An antibody aimed at this site on a DUF5348 domain-containing protein from Bacillales faced a mixed chemical problem. Hydrophobic side chains on the target's strands lay beside a series of arginines and lysines, so the binder had to cover nonpolar surface while accommodating charges that are costly to remove from water.

Target sequence: MKRKIEMCFDPDQDRWYVELNGRNFGLHCGEGFDLYIGGEPFPCRLEMDRHYYIILKDVRFNLRKSDKYMVNV

Starting antibody Fv: VH: QVQLVQSGAEVKKPGASVKVSCKASGYTITKHNINWVRQAPGQGLEWMGEIYPLVGYAYYDEKFQGRVTMTRDTSISTAYMELSRLRSDDTAVYYCARGDWRTFSAFKYWGQGTTVTVSS VL: DIQMTQSPSFLSASVGDRVTITCRASQSIKSWLAWYQQKPEKAPKRLIYKASTLSSGVPSRFSGSGSGTEFTLTISSLQPEDFATYYCQQDYSEDVTFGQGTKLEIK

Predicted complex (target, then binder):
Amino acid sequence: MKRKIEMCFDPDQDRWYVELNGRNFGLHCGEGFDLYIGGEPFPCRLEMDRHYYIILKDVRFNLRKSDKYMVNV
Amino acid sequence: QVQLVQSGAEVKKPGASVKVSCKASGYTITKHNINWVRQAPGQGLEWMGEIYPLVGYAYYDEKFQGRVTMTRDTSISTAYMELSRLRSDDTAVYYCARGDWRTFSAFKYWGQGTTVTVSS
Amino acid sequence: DIQMTQSPSFLSASVGDRVTITCRASQSIKSWLAWYQQKPEKAPKRLIYKASTLSSGVPSRFSGSGSGTEFTLTISSLQPEDFATYYCQQDYSEDVTFGQGTKLEIK
Repeated sequence: MKRKIEMCFDPDQDRWYVELNGRNFGLHCGEGFDLYIGGEPFPCRLEMDRHYYIILKDVRFNLRKSDKYMVNV
Repeated sequence: QVQLVQSGAEVKKPGASVKVSCKASGYTITKHNINWVRQAPGQGLEWMGEIYPLVGYAYYDEKFQGRVTMTRDTSISTAYMELSRLRSDDTAVYYCARGDWRTFSAFKYWGQGTTVTVSS
Repeated sequence: DIQMTQSPSFLSASVGDRVTITCRASQSIKSWLAWYQQKPEKAPKRLIYKASTLSSGVPSRFSGSGSGTEFTLTISSLQPEDFATYYCQQDYSEDVTFGQGTKLEIK
């Protein structure tokens, strides 16, 4: 079952996470997931240099710590 | 080679909107974000935000949130910046710009600039 | 936001001089700093990125140094075409910010 869930940034842990069944699960660099934009899922991969970003169809998108992203992990 | 070519100068009254275009050539527009930067007369450079043309996702600097909209039309390799509810202190040259693969936000390529004058 | 402060705001120099412009960040940006040159009626031109790496096609008389909060742009032997306004820019944080500029004028 695919679940659209919110991916949020945790400033205390300096990482992105999702909440599943009342528990927080951190995402790691190199980890793949689907990002929803306009209701459409896009396979992507989380990465970090000085910014957190994703690679989506070979294109870099910088994530914004203040935004929340709909994903399927 | 990468080029960014912008639309021509605009004269607007306070309260109006302006939409500036930026046509990309020498690369596929979906391969990189496009940034918008403005410069008031005699002043420094001010970053306004960015758009990712592949998916149309845009992020705006807080100062412009609610007044700026960044869009694109990938079929004509063009990005747009629209600024609404113009006031006299929006008089500036507006640039589109992008980085390169080494430095995503250190802008190697710039449009020629579009002068927007807001006067009553 | 990370504030970028340049000094001096204005600099008067002669052809052949060695010129140094300083940029200070309000917090560490490690080495994520760029330098731009802008001439009147023209778009900025990137000179340096990552604090010290020269952009392609930029003359070797330009150099950058620094890390953390203090950075310098040096022009080793000023040429007539170098009279312009210079901006530093941090690209460490999610929000891009520029210094206020340094206008380099002919003495």

Residues are numbered sequentially along each chain. Every structure described here, and every gain, loss or tie, was computed rather than measured.

## Mutant 1: heavy-chain position 30

Heavy-chain Thr30 to Leu was predicted to be an affinity-enhancing substitution, and it was carried forward. Both side chains only grazed target Val59 from CDR-H1. Elsewhere, heavy-chain Val55 lost its contact with target Phe42, and heavy-chain Tyr57 its hydrogen bond to target Asp67. These contacts did not explain the gain.

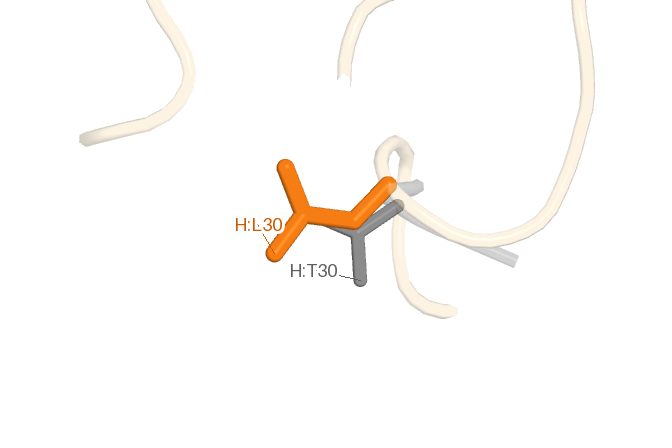
Heavy-chain Thr30 (gray) to Leu (orange), with no target residue, blue in other close-ups, near enough to be drawn. Dashes in these pictures mark polar contacts in a single prediction; the description keeps to bonds found in a majority of the models.

## Mutant 2: CDR-H1, CDR-H2 and CDR-L3

The mutant combining heavy-chain Leu30 to Ile, heavy-chain Tyr59 to Asp and light-chain Asp91 to Pro lost heavily on predicted affinity against the best design so far. Its complex could not be modelled reliably. Previously, Tyr59 had rested against target Arg64, and Asp91 had held target Arg50 through a salt bridge and a backbone hydrogen bond. Disturbing either arginine could have been costly, but no single substitution could be blamed.

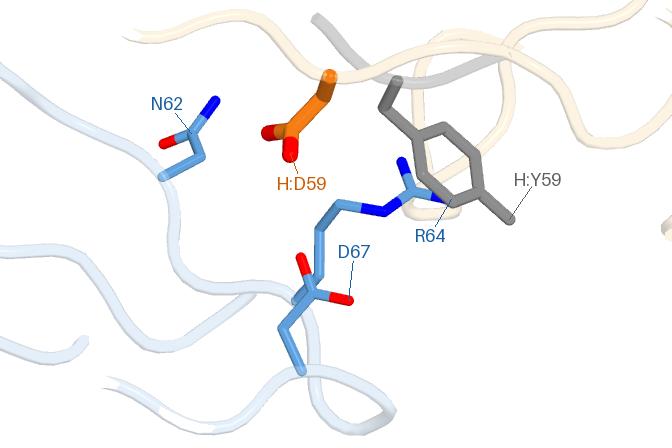
Heavy-chain Tyr59 to Asp, with target Asn62, Arg64 and Asp67.

## Mutant 3: light-chain position 93

As a result of light-chain Ser93 to Asn, predicted affinity was lost. The backbone hydrogen bond to target His51 survived. Heavy-chain contacts with target Phe42 and Asp67 returned, but light-chain Tyr92 came away from target Arg50, and heavy-chain Tyr57 from target Tyr69. The larger side chain may have unsettled the packing indirectly.

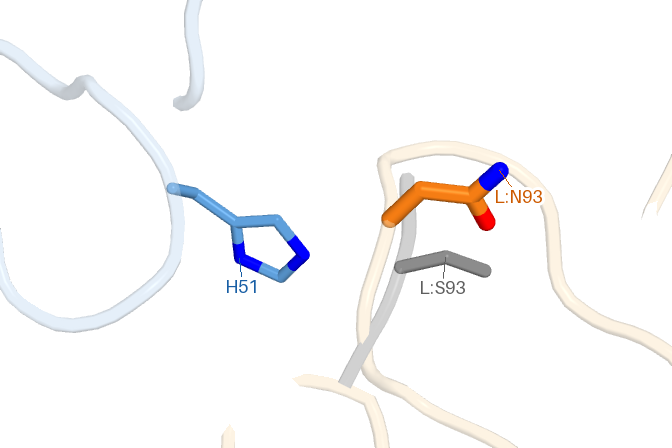
Light-chain Ser93 to Asn, with target His51.

## Mutant 4: heavy-chain position 52

Heavy-chain Tyr52 to Leu was computed to be a strongly affinity-reducing substitution. This CDR-H2 tyrosine had lain against target Phe61 and hydrogen-bonded to the backbone of target Asn62. The mutant gave no dependable binding geometry. Leucine has neither an aromatic ring nor a hydroxyl, which suggested that hydrophobicity alone was insufficient here.

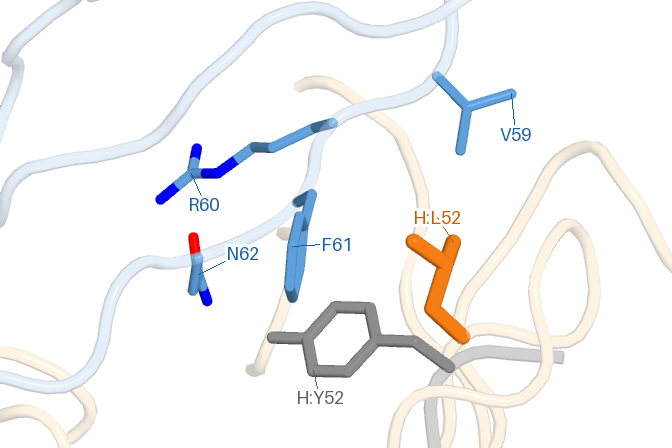
Heavy-chain Tyr52 to Leu, with target Val59, Arg60, Phe61 and Asn62.

## Mutant 5: heavy-chain positions 30, 55 and 57

Against the best design so far, the heavy-chain combination of Leu30 to Phe, Val55 to Tyr and Tyr57 to Met lost on predicted affinity. Phe30 still only brushed target Val59. Tyr55 kept the contact with target Ile37, exchanged target Phe61 for Phe42 and Leu56, and hydrogen-bonded to target Lys57. Met57 retained target Phe61 but lost Tyr69, while light-chain Asp91 gained a backbone hydrogen bond to target His51. New contacts thus did not guarantee a better design, and the three effects could not be separated.

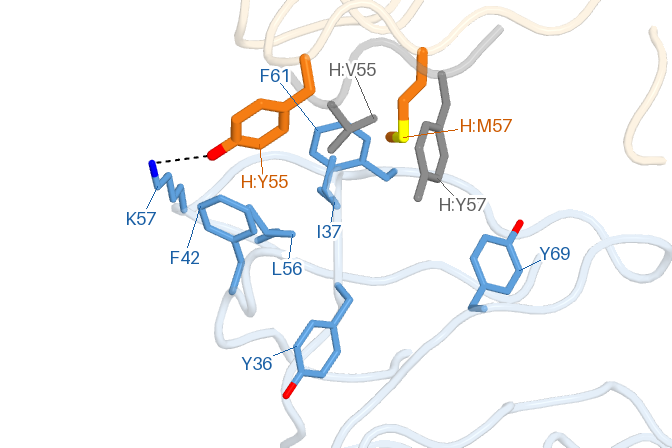
Heavy-chain Val55 to Tyr and Tyr57 to Met, with target residues including Ile37, Phe42, Lys57, Phe61 and Tyr69.

## Mutant 6: CDR-H2, CDR-H3 and CDR-L3

With heavy-chain Tyr57 to Leu, heavy-chain Phe104 to Gln and light-chain Glu94 to Trp, much predicted affinity was lost. Tyr57 had touched target Phe61 and Tyr69, Phe104 had covered target Arg60 and Asn62, and Glu94 had hydrogen-bonded to target Arg64 and Lys65. Three parts of the interface changed at once and no reliable complex emerged, so the cause remained open.

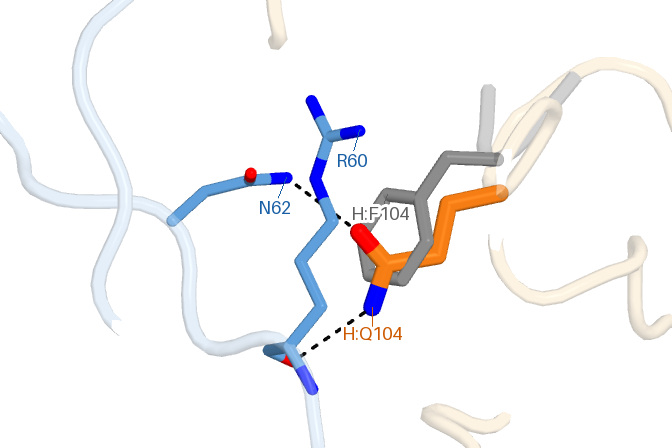
Heavy-chain Phe104 to Gln, with target Arg60 and Asn62.

## Mutant 7: light-chain position 92

Light-chain Tyr92 to Glu was modelled as an affinity-reducing substitution. Glutamate kept the backbone hydrogen bond to target His51, but gave up the ring's packing against target Arg50 without forming a salt bridge. Light-chain Ser93 also lost its bond to His51. Added heavy-chain contacts with target Phe42, Arg60 and Asp67 apparently did not compensate. An acid placed near an arginine does not necessarily pair with it.

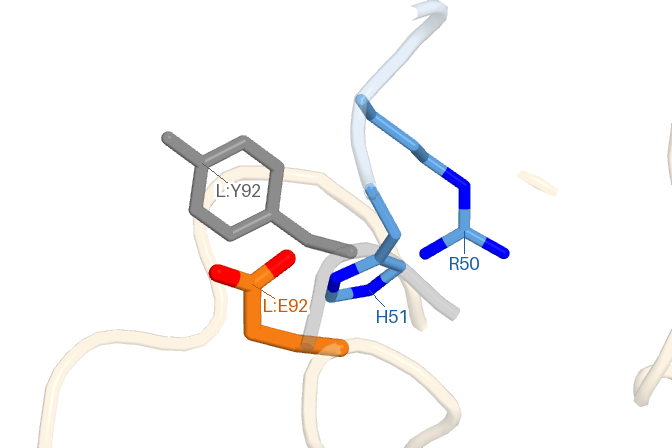
Light-chain Tyr92 to Glu, with target Arg50 and His51.

## Mutant 8: heavy-chain position 54

The heavy-chain Leu54 to Tyr mutant lost to the best design so far by a wide margin in predicted affinity. Leucine had fitted against target Lys57 and Val59, whereas the mutant could not be placed with confidence. A long, rigid ring may have been too bulky for this part of CDR-H2.

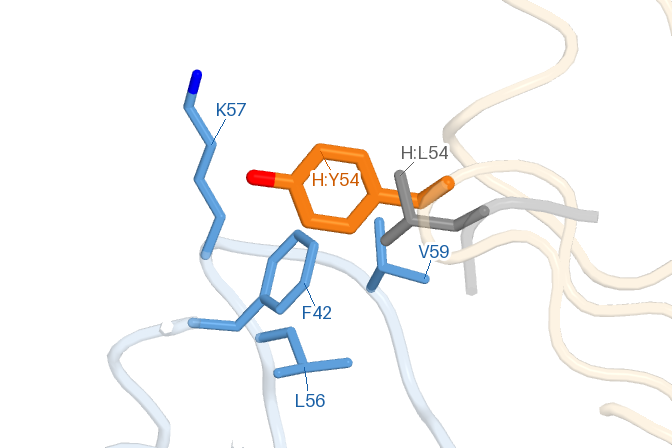
Heavy-chain Leu54 to Tyr, with target Phe42, Leu56, Lys57 and Val59.

## Mutant 9: heavy-chain position 30

Changing heavy-chain Leu30 to Lys cost predicted affinity. Lysine, like leucine, scarcely reached target Val59, and light-chain Tyr92 lost its packing against target Arg50. An extra positive charge may have been unwelcome near so basic a site, although the local contacts offered no explanation.

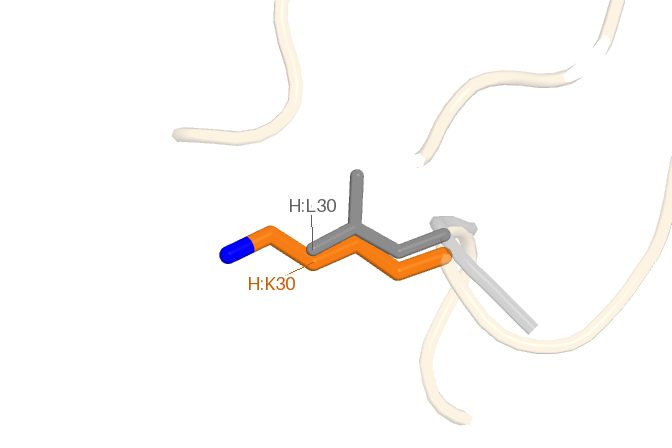
Heavy-chain Leu30 to Lys, with no target residue near enough to be drawn.

## Mutant 10: heavy-chain position 50

Heavy-chain Glu50 to Asp was predicted to be affinity-reducing. This CDR-H2 position kept its salt bridge to target Arg64, but light-chain Asp95 lost its own bridge to the same arginine. Being one methylene shorter, aspartate probably could not hold Arg64 where both chains could reach it.

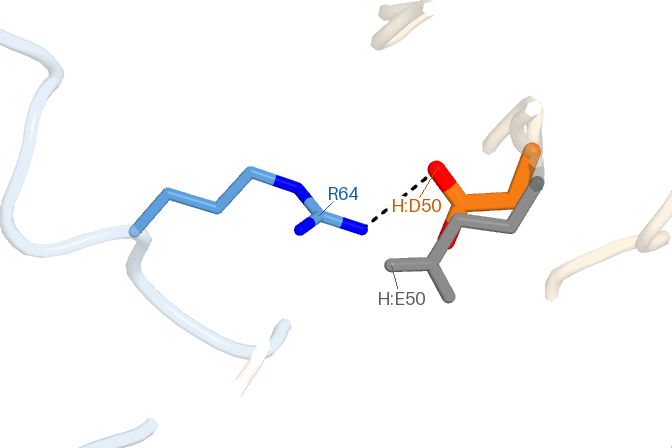
Heavy-chain Glu50 to Asp, with target Arg64.

## Mutant 11: heavy-chain position 105

Against the best design so far, heavy-chain Ser105 to Gln lost on computed affinity. From CDR-H3, serine had skimmed target Arg50, His51 and Asn62, whereas glutamine skimmed only Arg50. Heavy-chain Tyr57 regained its hydrogen bond to target Asp67. The longer amide seemed to add bulk without finding a partner, though such faint contacts were weak evidence.

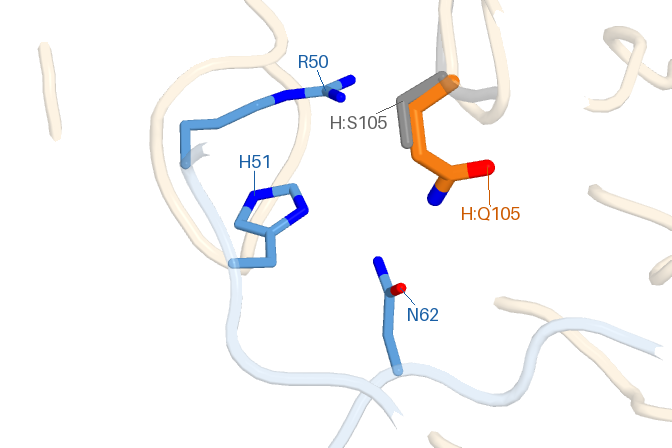
Heavy-chain Ser105 to Gln, with target Arg50, His51 and Asn62.

## Mutant 12: heavy-chain position 57

As a result of heavy-chain Tyr57 to Ile, a large amount of predicted affinity was gained, and Ile57 joined heavy-chain Leu30 in the best design so far. Isoleucine stayed against target Phe61 and released target Tyr69. Heavy-chain Tyr52 gained a hydrogen bond to target Asn62, and heavy-chain Thr103 a backbone hydrogen bond to target Arg50. The compact, branched side chain may have let the surrounding loops settle more favorably.

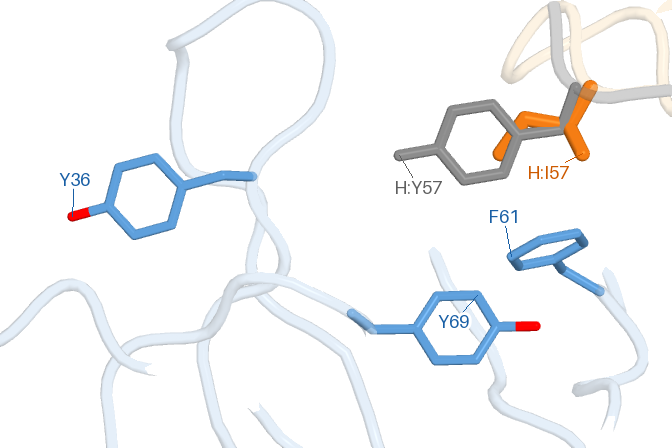
Heavy-chain Tyr57 to Ile, with target Tyr36, Phe61 and Tyr69.

## Mutant 13: heavy-chain position 50

Heavy-chain Glu50 to Gln was strongly affinity-reducing in the prediction. The salt bridge to target Arg64 became a hydrogen bond. Glutamine preserved length without charge, and aspartate had preserved charge without length, so the position appeared to need both, especially the charge.

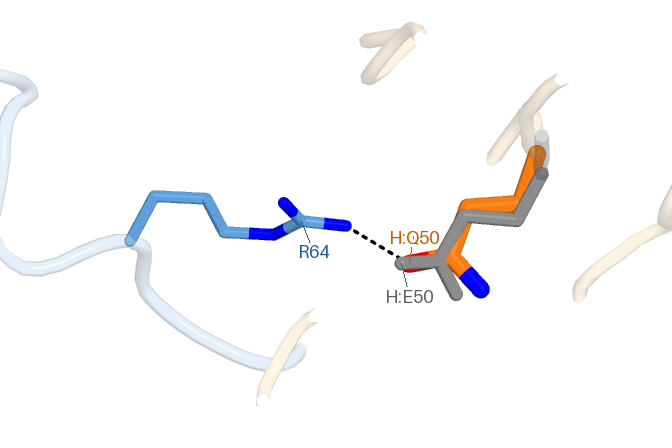
Heavy-chain Glu50 to Gln, with target Arg64.

## Mutant 14: light-chain position 94

The light-chain Glu94 to Asp mutant fell far behind the best design so far on predicted affinity. Glutamate had packed against target Arg64, made a backbone hydrogen bond to it, and bonded to the backbone of target Lys65. The shorter acid may have been unable to reach Lys65, but there was no trustworthy model of the complex to confirm this.

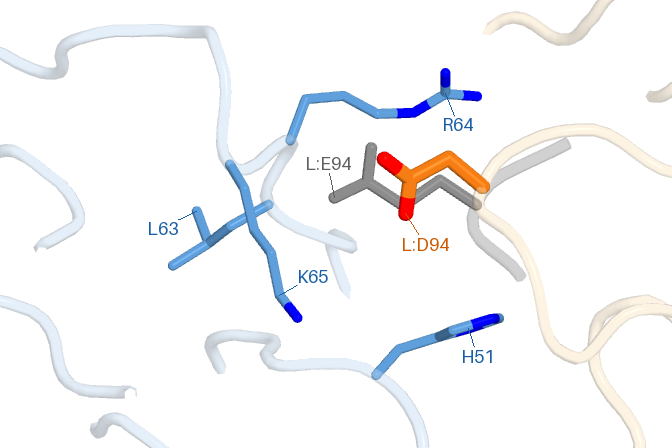
Light-chain Glu94 to Asp, laid onto the earlier design's pose, with target His51, Leu63, Arg64 and Lys65.

## Mutant 15: light-chain position 32

With light-chain Trp32 to Glu, predicted affinity dropped sharply. This CDR-L1 position still lay against target Arg50 and even gained a salt bridge to it. However, that arginine now sat near the like charge of light-chain Lys50 and lost its backbone hydrogen bond with light-chain Asp91. Heavy-chain Val55 traded target Phe61 for Leu56, and heavy-chain Tyr59 lost its bond to the backbone of target Asn62. The broad indole ring probably positioned the arginine better than the acid did.

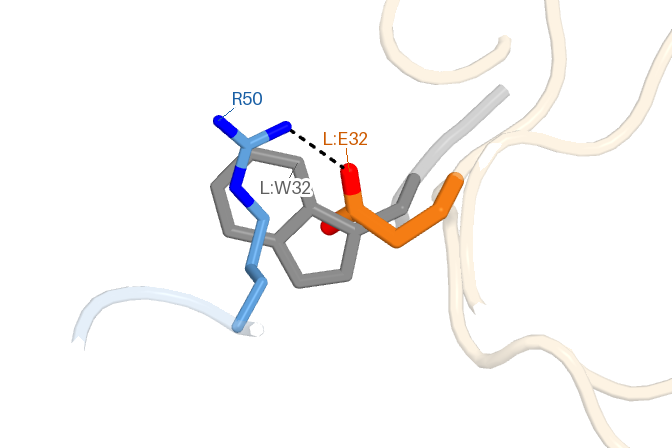
Light-chain Trp32 to Glu, with target Arg50.

## Mutant 16: CDR-H3 and CDR-L3

Heavy-chain Phe104 to Asp, heavy-chain Ser105 to His and light-chain Tyr92 to Leu were together predicted to be affinity-enhancing, and all three were carried forward. Where Phe104 had rested on target Arg60 and Asn62, Asp104 formed salt bridges with target Arg50 and Arg60 and hydrogen-bonded to Asn62. His105 turned a glancing contact with Arg50 into a hydrogen bond. Leu92 kept the backbone bond to target His51 but no longer packed against Arg50.

Heavy-chain Trp101 also gained packing against target Ile55, Asp58 and Val59, while target Arg50 lost its bond to heavy-chain Thr103 and its salt bridge to light-chain Asp91. Better charge pairing and broader packing plausibly outweighed the losses, but no one substitution could be credited.

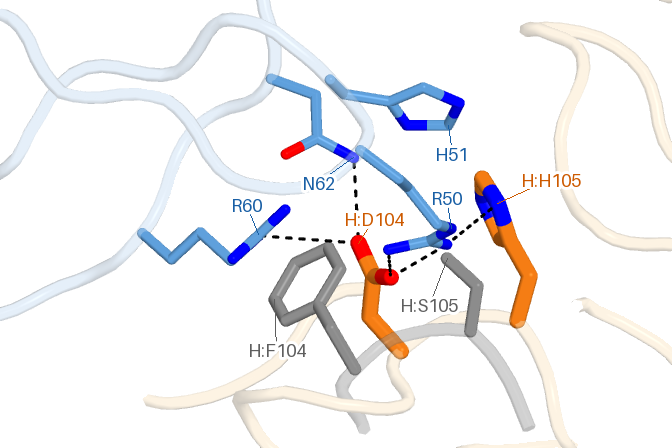
Heavy-chain Phe104 to Asp and Ser105 to His, with target Arg50, His51, Arg60 and Asn62.

## Mutant 17: heavy-chain position 54

Heavy-chain Leu54 to Met roughly tied with the best design so far on predicted affinity, and leucine was retained. Methionine kept contact with target Lys57 and Val59 but not Leu56. Set beside the tyrosine result, this suggested that the position accepted medium-sized, nonaromatic hydrophobic side chains.

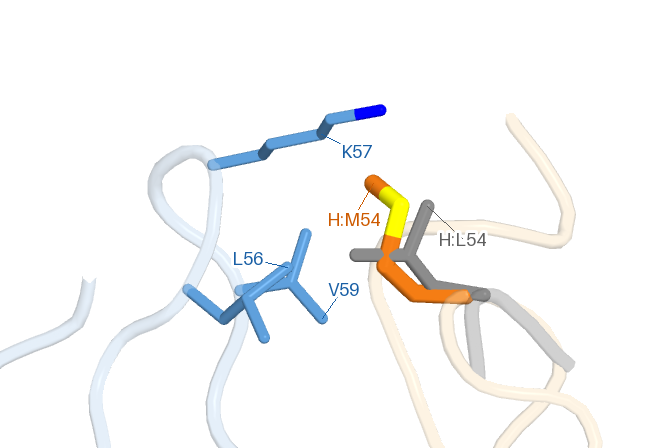
Heavy-chain Leu54 to Met, with target Leu56, Lys57 and Val59.

## What the predictions favored

The best design overall was mutant 16, whose predicted affinity was far above that of the starting antibody and whose interface was modelled with confidence. It carried heavy-chain Thr30 to Leu, Tyr57 to Ile, Phe104 to Asp and Ser105 to His, together with light-chain Tyr92 to Leu.

Final sequence: VH: QVQLVQSGAEVKKPGASVKVSCKASGYTILKHNINWVRQAPGQGLEWMGEIYPLVGIAYYDEKFQGRVTMTRDTSISTAYMELSRLRSDDTAVYYCARGDWRTDHAFKYWGQGTTVTVSS VL: DIQMTQSPSFLSASVGDRVTITCRASQSIKSWLAWYQQKPEKAPKRLIYKASTLSSGVPSRFSGSGSGTEFTLTISSLQPEDFATYYCQQDLSEDVTFGQGTKLEIK

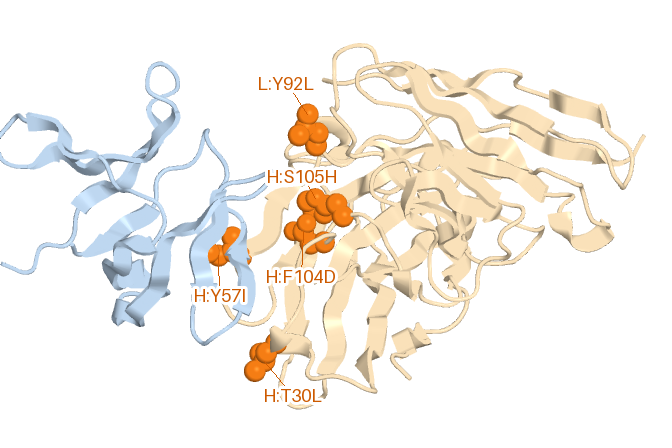
The whole final complex, with the target pale blue, the antibody pale orange and side chains that differ from the start as orange spheres.

Around the target's arginines, the predictions favored precisely placed partners. Target Arg64 was best served by glutamates at heavy-chain position 50 and light-chain position 94, supported by light-chain Asp95 and heavy-chain Tyr59. Target Arg50 preferred the aromatic face of light-chain Trp32. Heavy-chain Asp104, bridging target Arg50 and Arg60, was favored as part of a set with heavy-chain His105 and light-chain Leu92. Light-chain positions 91 to 93 supplied backbone hydrogen bonds to target Arg50 and His51, with serine preferred over asparagine at 93.

On the nonpolar surface around target Val59 and Phe61, the predictions favored aromatic heavy-chain Tyr52 beside modestly sized hydrophobic residues: leucine or methionine at heavy-chain position 54 and isoleucine at 57. Heavy-chain Val55 and Trp101 completed the packing, and leucine did best at the peripheral heavy-chain position 30, for unclear reasons.

The predictions argued against shortening either glutamate beside target Arg64, neutralizing heavy-chain Glu50, or placing tyrosine at heavy-chain position 54 or lysine at 30. They also argued against replacing the light-chain aromatics beside target Arg50 with glutamate, even when a new salt bridge resulted.